Binder variants against acetylserotonin O-methyltransferase

An arginine that pairs with acidic side chains of the binder stands out in this largely nonpolar, helical site. It belongs to acetylserotonin O-methyltransferase from Sauria, the target of a 75-residue minibinder. All complexes here are modelled, and the outcomes drawn from them are predictions, not measurements.

Target sequence, possibly a single domain: MQRLLEACVGLKLLTLESKDGKDLYQNTDFTNLYLAKSSPKSQYYSMKFYSEVVYPSMQYLPDAVRKGKNQIPSIFGSASNKTFEIIYRSKEKLQTFSNFMNELWPVVGREVLSAFDLSQFPLICDLGGDFFKDPFPEADLYILARILHDWSDERCSQLLHKVYQACKPGGCVVIVEVLLDEDRRGPLAAHIYSLLMLLYTEGKERSTTEFNVLLCKAGFQEVELKKGSLFHIILGRK

Starting binder: MIIDPDNITEEQLDELLDELRSELYGMGSPEGFLKSQEEYENLEPSDPDYEAKVVEFAQALGMFMSPDDFDELFG

That arginine is target R66. Each round makes replacements in the reference, the best binder so far, and is judged against it.

What is the predicted outcome of Y40→D and F57→I, where Y40 in binder helix 2 rests on target F30 and F57 in helix 3 on target L13? Binding is predicted to weaken, so neither is kept. D40 has no lasting contact, while I57 shifts to target F30. Losing aromatic cover may explain the cost, but neither replacement is tested alone.

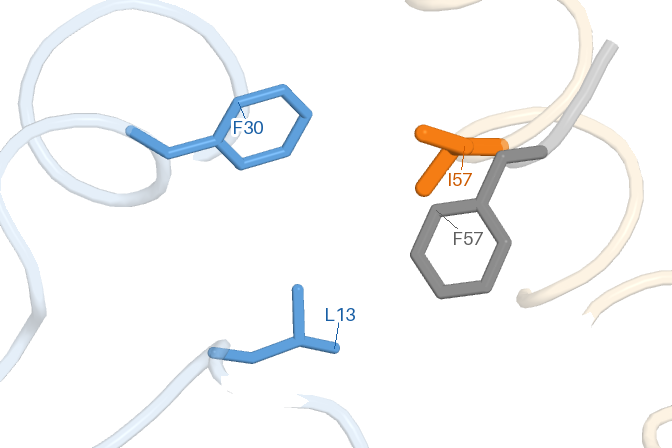
F57→I, with the old side chain gray, the new one orange and target L13 and F30 blue. Dashes in these pictures mark polar contacts in a single prediction; the discussion ignores those that don't recur across predictions.

If the only difference were L61→Y, at a helix 3 leucine lying against target L13 and L35, would binding stay the same? No, it is predicted to decrease, and L61 stays. The variant cannot be placed reliably on the target. Tyrosine may be too large or too polar for this hydrophobic spot.

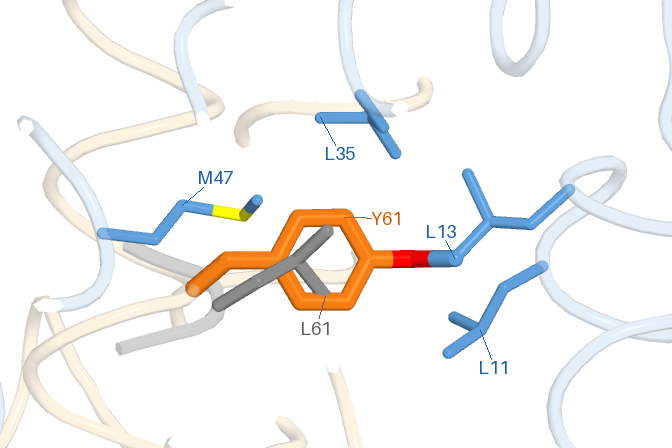
L61→Y among target L11, L13, L35 and M47.

Would you expect D71→W, at a helix 4 aspartate that only grazes target K37 and Y44, to loosen the binder's hold? Yes, the modelled hold loosens, and D71 stays. Tryptophan lies against both residues, but hydrogen bonds from binder D49 to target S229 and from the binder's M65 backbone to target S51 disappear. Those losses may outweigh the added packing.

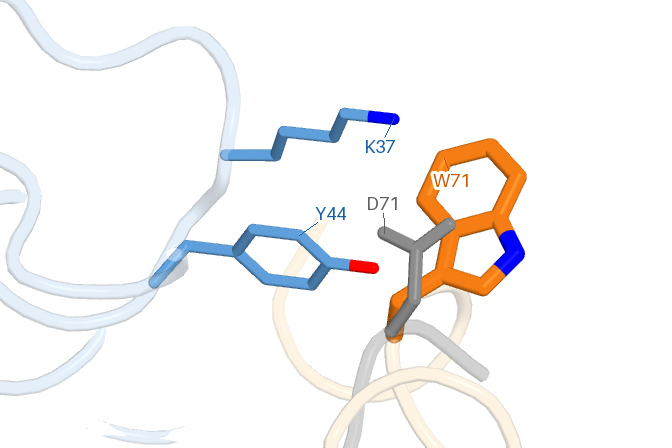
D71→W beside target K37 and Y44.

How does binding respond to M63→Y and G75→Y, given that M63 in helix 3 rests on target Y55 and the terminal G75 brushes target A36, K37 and S38? Predicted binding is about unchanged, and the reference stands. Y63 keeps the contact with target Y55, while Y75 hardly engages the surface, so the rings seem to add little.

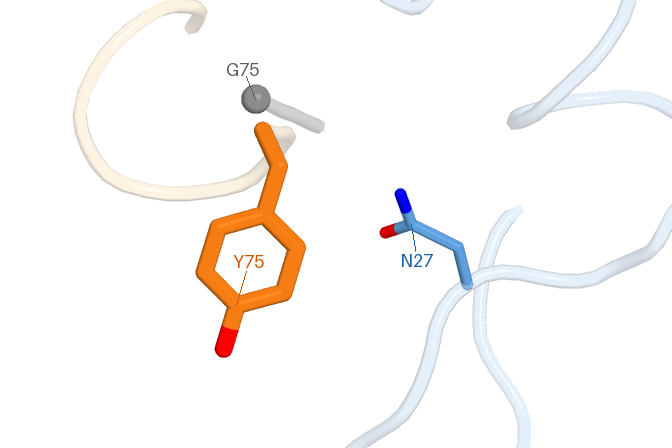
G75→Y near target N27.

Binder M63 lies on target Y55, while loop residue M65 touches target L4 and hydrogen-bonds through its backbone to target S51. Would binding stay the same with M63→R and M65→V? Yes, roughly, by prediction, and neither is kept. R63 still meets target Y55, plausibly through its long carbon chain. V65 only skims target L4, M47 and S51, with no evident net cost for the pair.

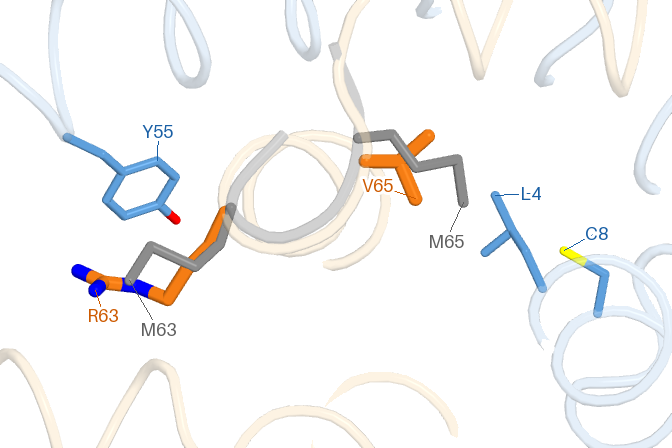
M65→V and M63→R with target L4, C8 and Y55.

Does G75→N, at the chain end that lightly touches target A36, K37 and S38, loosen the hold? No, the computed hold is much the same, and G75 stays. Asparagine settles against target A36 and K37 and hydrogen-bonds to the K37 backbone. Contacts made by a presumably mobile terminus may be worth little.

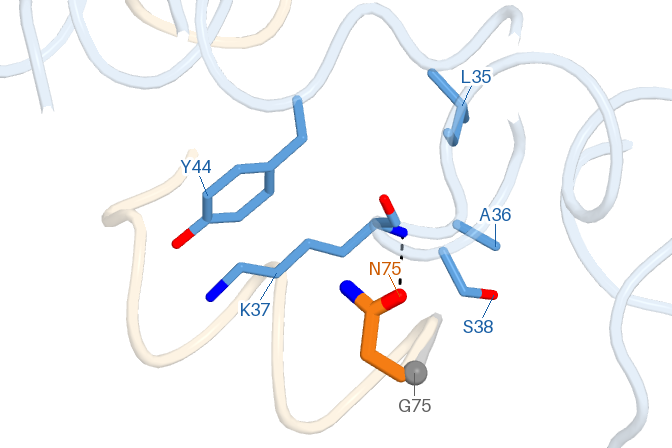
G75→N near target A36, K37, S38 and Y44.

How would you characterise the outcome of E41→Y and A58→R, where E41 in helix 2 grazes target K12 and A58 in helix 3 sits against target Q43? Predicted binding is greatly impaired, and both are dropped. No dependable binding arrangement emerges. Arginine probably lacks room where alanine fits, although the tyrosine may share the blame.

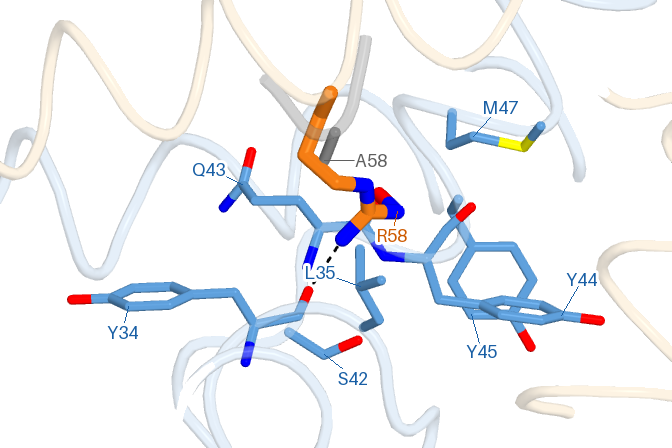
A58→R among target Y34, L35, Q43, Y44 and M47.

If P45→I, in a binder loop with no lasting target contact, were the only difference, would binding stay the same? No, it is predicted to fall, and P45 stays. Isoleucine finds no steady partner either, so the contacts do not explain the result. Proline may help shape the loop between helices 2 and 3.

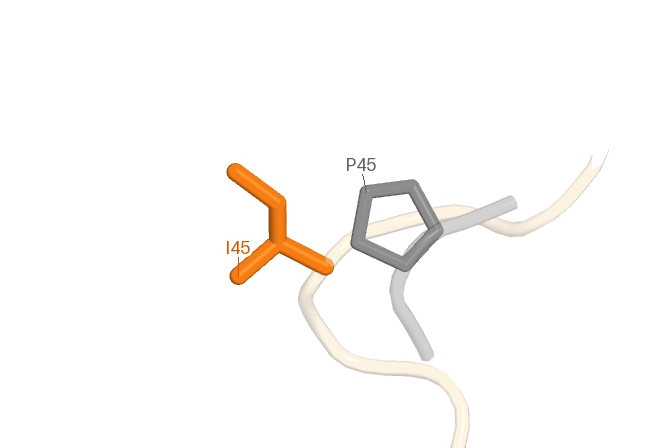
P45→I, with no target residue close enough to draw.

Would you expect R21→L, at a helix 1 arginine in faint contact with target M58, Q59 and P62, to loosen the hold? No, the predicted hold tightens, and this variant becomes the reference. Leucine nestles against target M58, L61 and P62. This nonpolar patch likely suits a compact hydrophobic side chain better than a charged one.

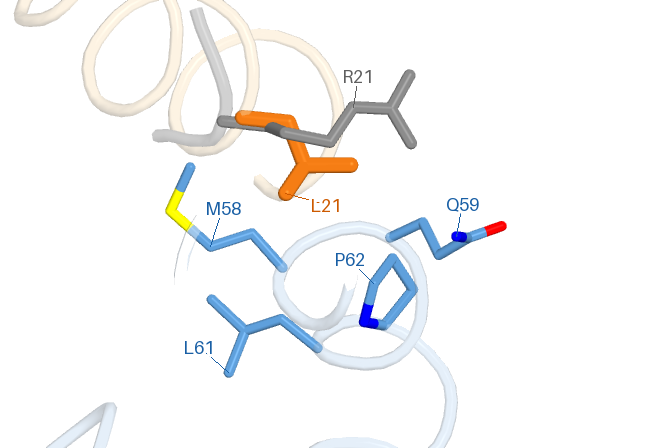
R21→L beside target M58, Q59, L61 and P62.

What follows from L24→I and M63→K, when L24 in helix 1 touches target M58 and I192, and binder M63 now meets target Y50, Y55 and M58? Predicted binding is impaired, and neither is kept. I24 retains only target M58, and K63 only target Y55. Thinner hydrophobic packing is a likely cause, though the two effects cannot be separated.

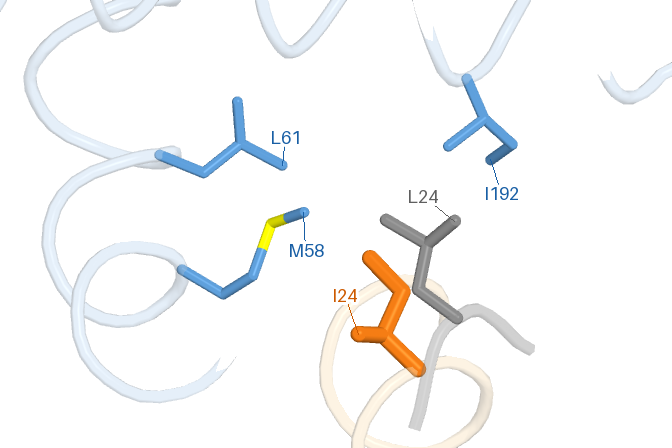
L24→I with target M58, L61 and I192.

Y25 in binder helix 1 rests on target Y55 and M58 and hydrogen-bonds to the target backbone at Y55 and Q59, while F33 in helix 2 touches target L11. Would binding stay the same with Y25→F and F33→V? No, it is predicted to increase, and both enter the reference. F25 keeps the packing without those hydrogen bonds, and V33 still reaches target L11. The hydroxyl and the larger side chain at 33 thus seem dispensable. Binder E51 also regains a salt bridge with target R110, but the gain cannot be assigned to either replacement.

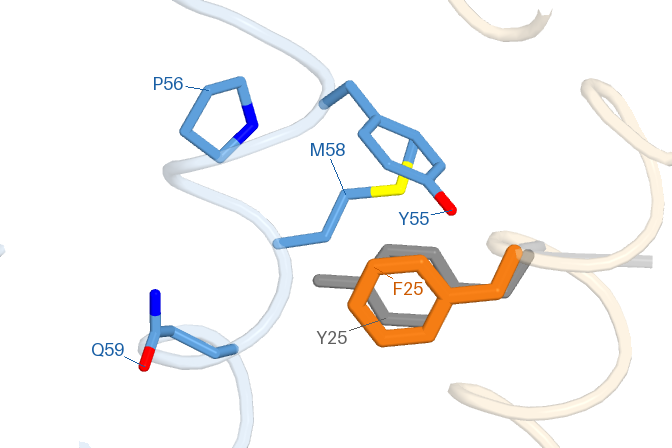
Y25→F beside target Y55, P56, M58 and Q59.

Do V55→H and M63→I in helix 3 loosen the hold, given that V55 touches target Q43 and M63 touches target Y50 and Y55? No, the modelled hold is about unchanged, and the reference stands. H55 hydrogen-bonds to target Q43 and meets target V107 and F231, while I63 adds target M58. Binder D49 comes near the like-charged target E111, which may offset these gains.

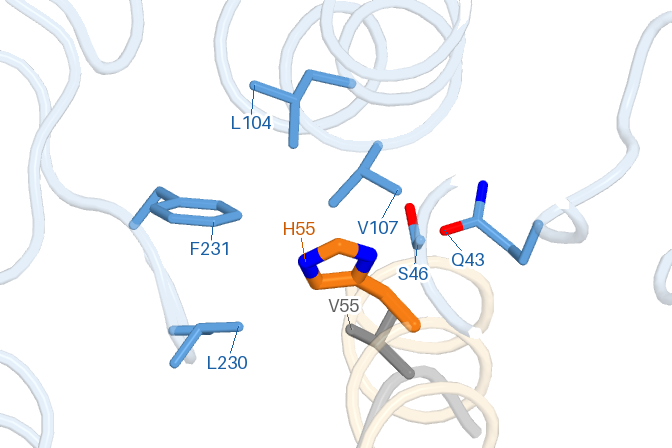
V55→H among target Q43, L104, V107 and F231.

What is the outcome of P67→A and F70→I in helix 4, where P67 lies on target S51 and E52, and F70 on target Y44, M47, K48 and S51? Predicted binding improves, and both join the reference. The A67 backbone hydrogen-bonds to target S51, and I70 keeps target Y44, M47 and K48. Unlike proline, alanine has a backbone NH to donate, and the smaller isoleucine may let the helix settle. Either or both could be responsible.

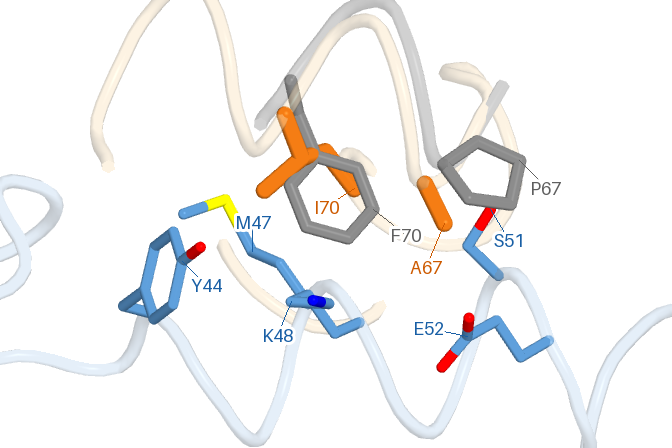
P67→A and F70→I with target Y44, M47, K48, S51 and E52.

In binder helix 3, E51 hydrogen-bonds to target Y34, forms a salt bridge with target K41 and touches target V107, while A52 skims target V108, S229 and L230. Would binding stay the same with E51→H and A52→I? Yes, approximately, in the prediction, and neither is kept. H51 hydrogen-bonds to target E111 instead, and I52 meets target V107 and L230. The new contacts may just balance the lost polar ones, which include those of binder Q59.

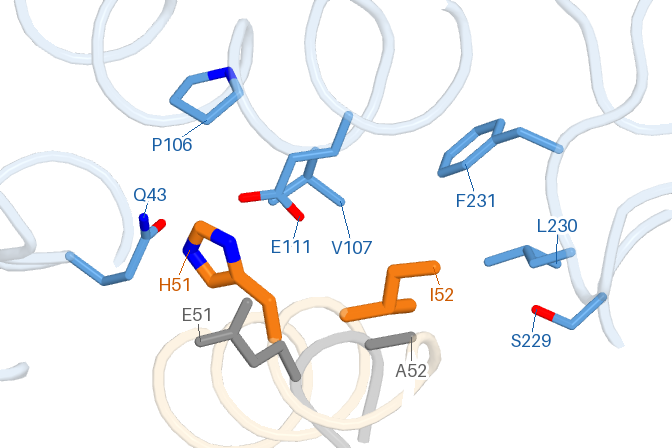
E51→H and A52→I near target V107, E111, S229 and L230.

Would you expect D49→P and I70→V to loosen the hold, when D49 in helix 3 brushes target S229 and I70 in helix 4 rests on target Y44, M47 and K48? No, the predicted hold is about the same, and the reference stands. P49 remains marginal and V70 keeps the same partners, which suggests that a smaller branched side chain suffices at 70.

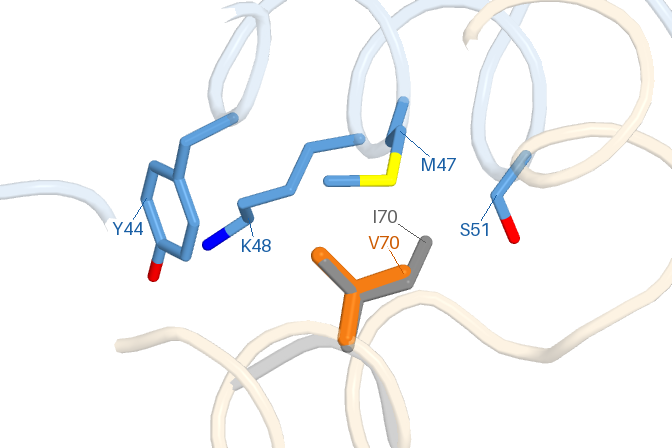
I70→V beside target Y44, M47, K48 and S51.

The best design overall carries R21→L, Y25→F, F33→V, P67→A and F70→I. It is predicted to bind far better than the start, and its interface is modelled with confidence.

Its sequence: MIIDPDNITEEQLDELLDELLSELFGMGSPEGVLKSQEEYENLEPSDPDYEAKVVEFAQALGMFMSADDIDELFG

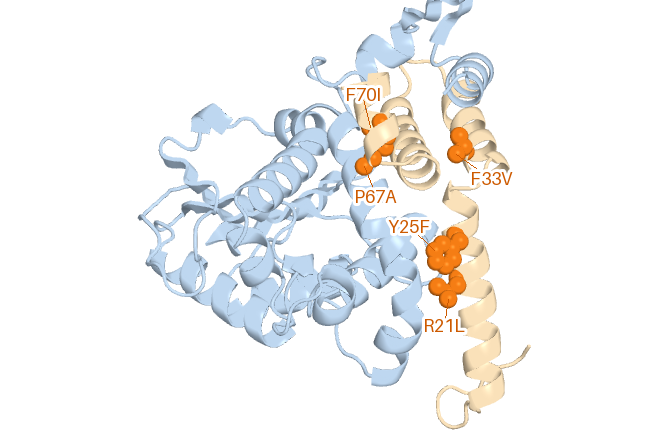
The final complex, with the target pale blue, the binder pale orange and side chains that differ from the start as orange spheres.

The predictions favor a hydrophobic face on binder helix 1, with leucines at 17, 20, 21 and 24 and phenylalanine at 25 covering the target surface around M58, P62 and I192. Beside it, binder E10 and D14 pair with target R66. The target patch of L11, L13, F30 and L35 is served by binder V33, aromatic rings at 40 and 57, and leucine at 61. In helix 4, the favored combination is alanine at 67, bonded through its backbone to target S51, with isoleucine or valine at 70 against target Y44 and M47.

Binder position 63 keeps its contact with target Y55 through varied side chains, and added contacts at 75 bring no predicted benefit. The predictions argue against tyrosine at binder 61, tryptophan at 71 and isoleucine in place of the loop proline at 45. With less certainty, since they come from paired replacements, they also disfavor a large charged residue at 58, removal of the rings at 40 and 57, and thinner packing at 24 and 63.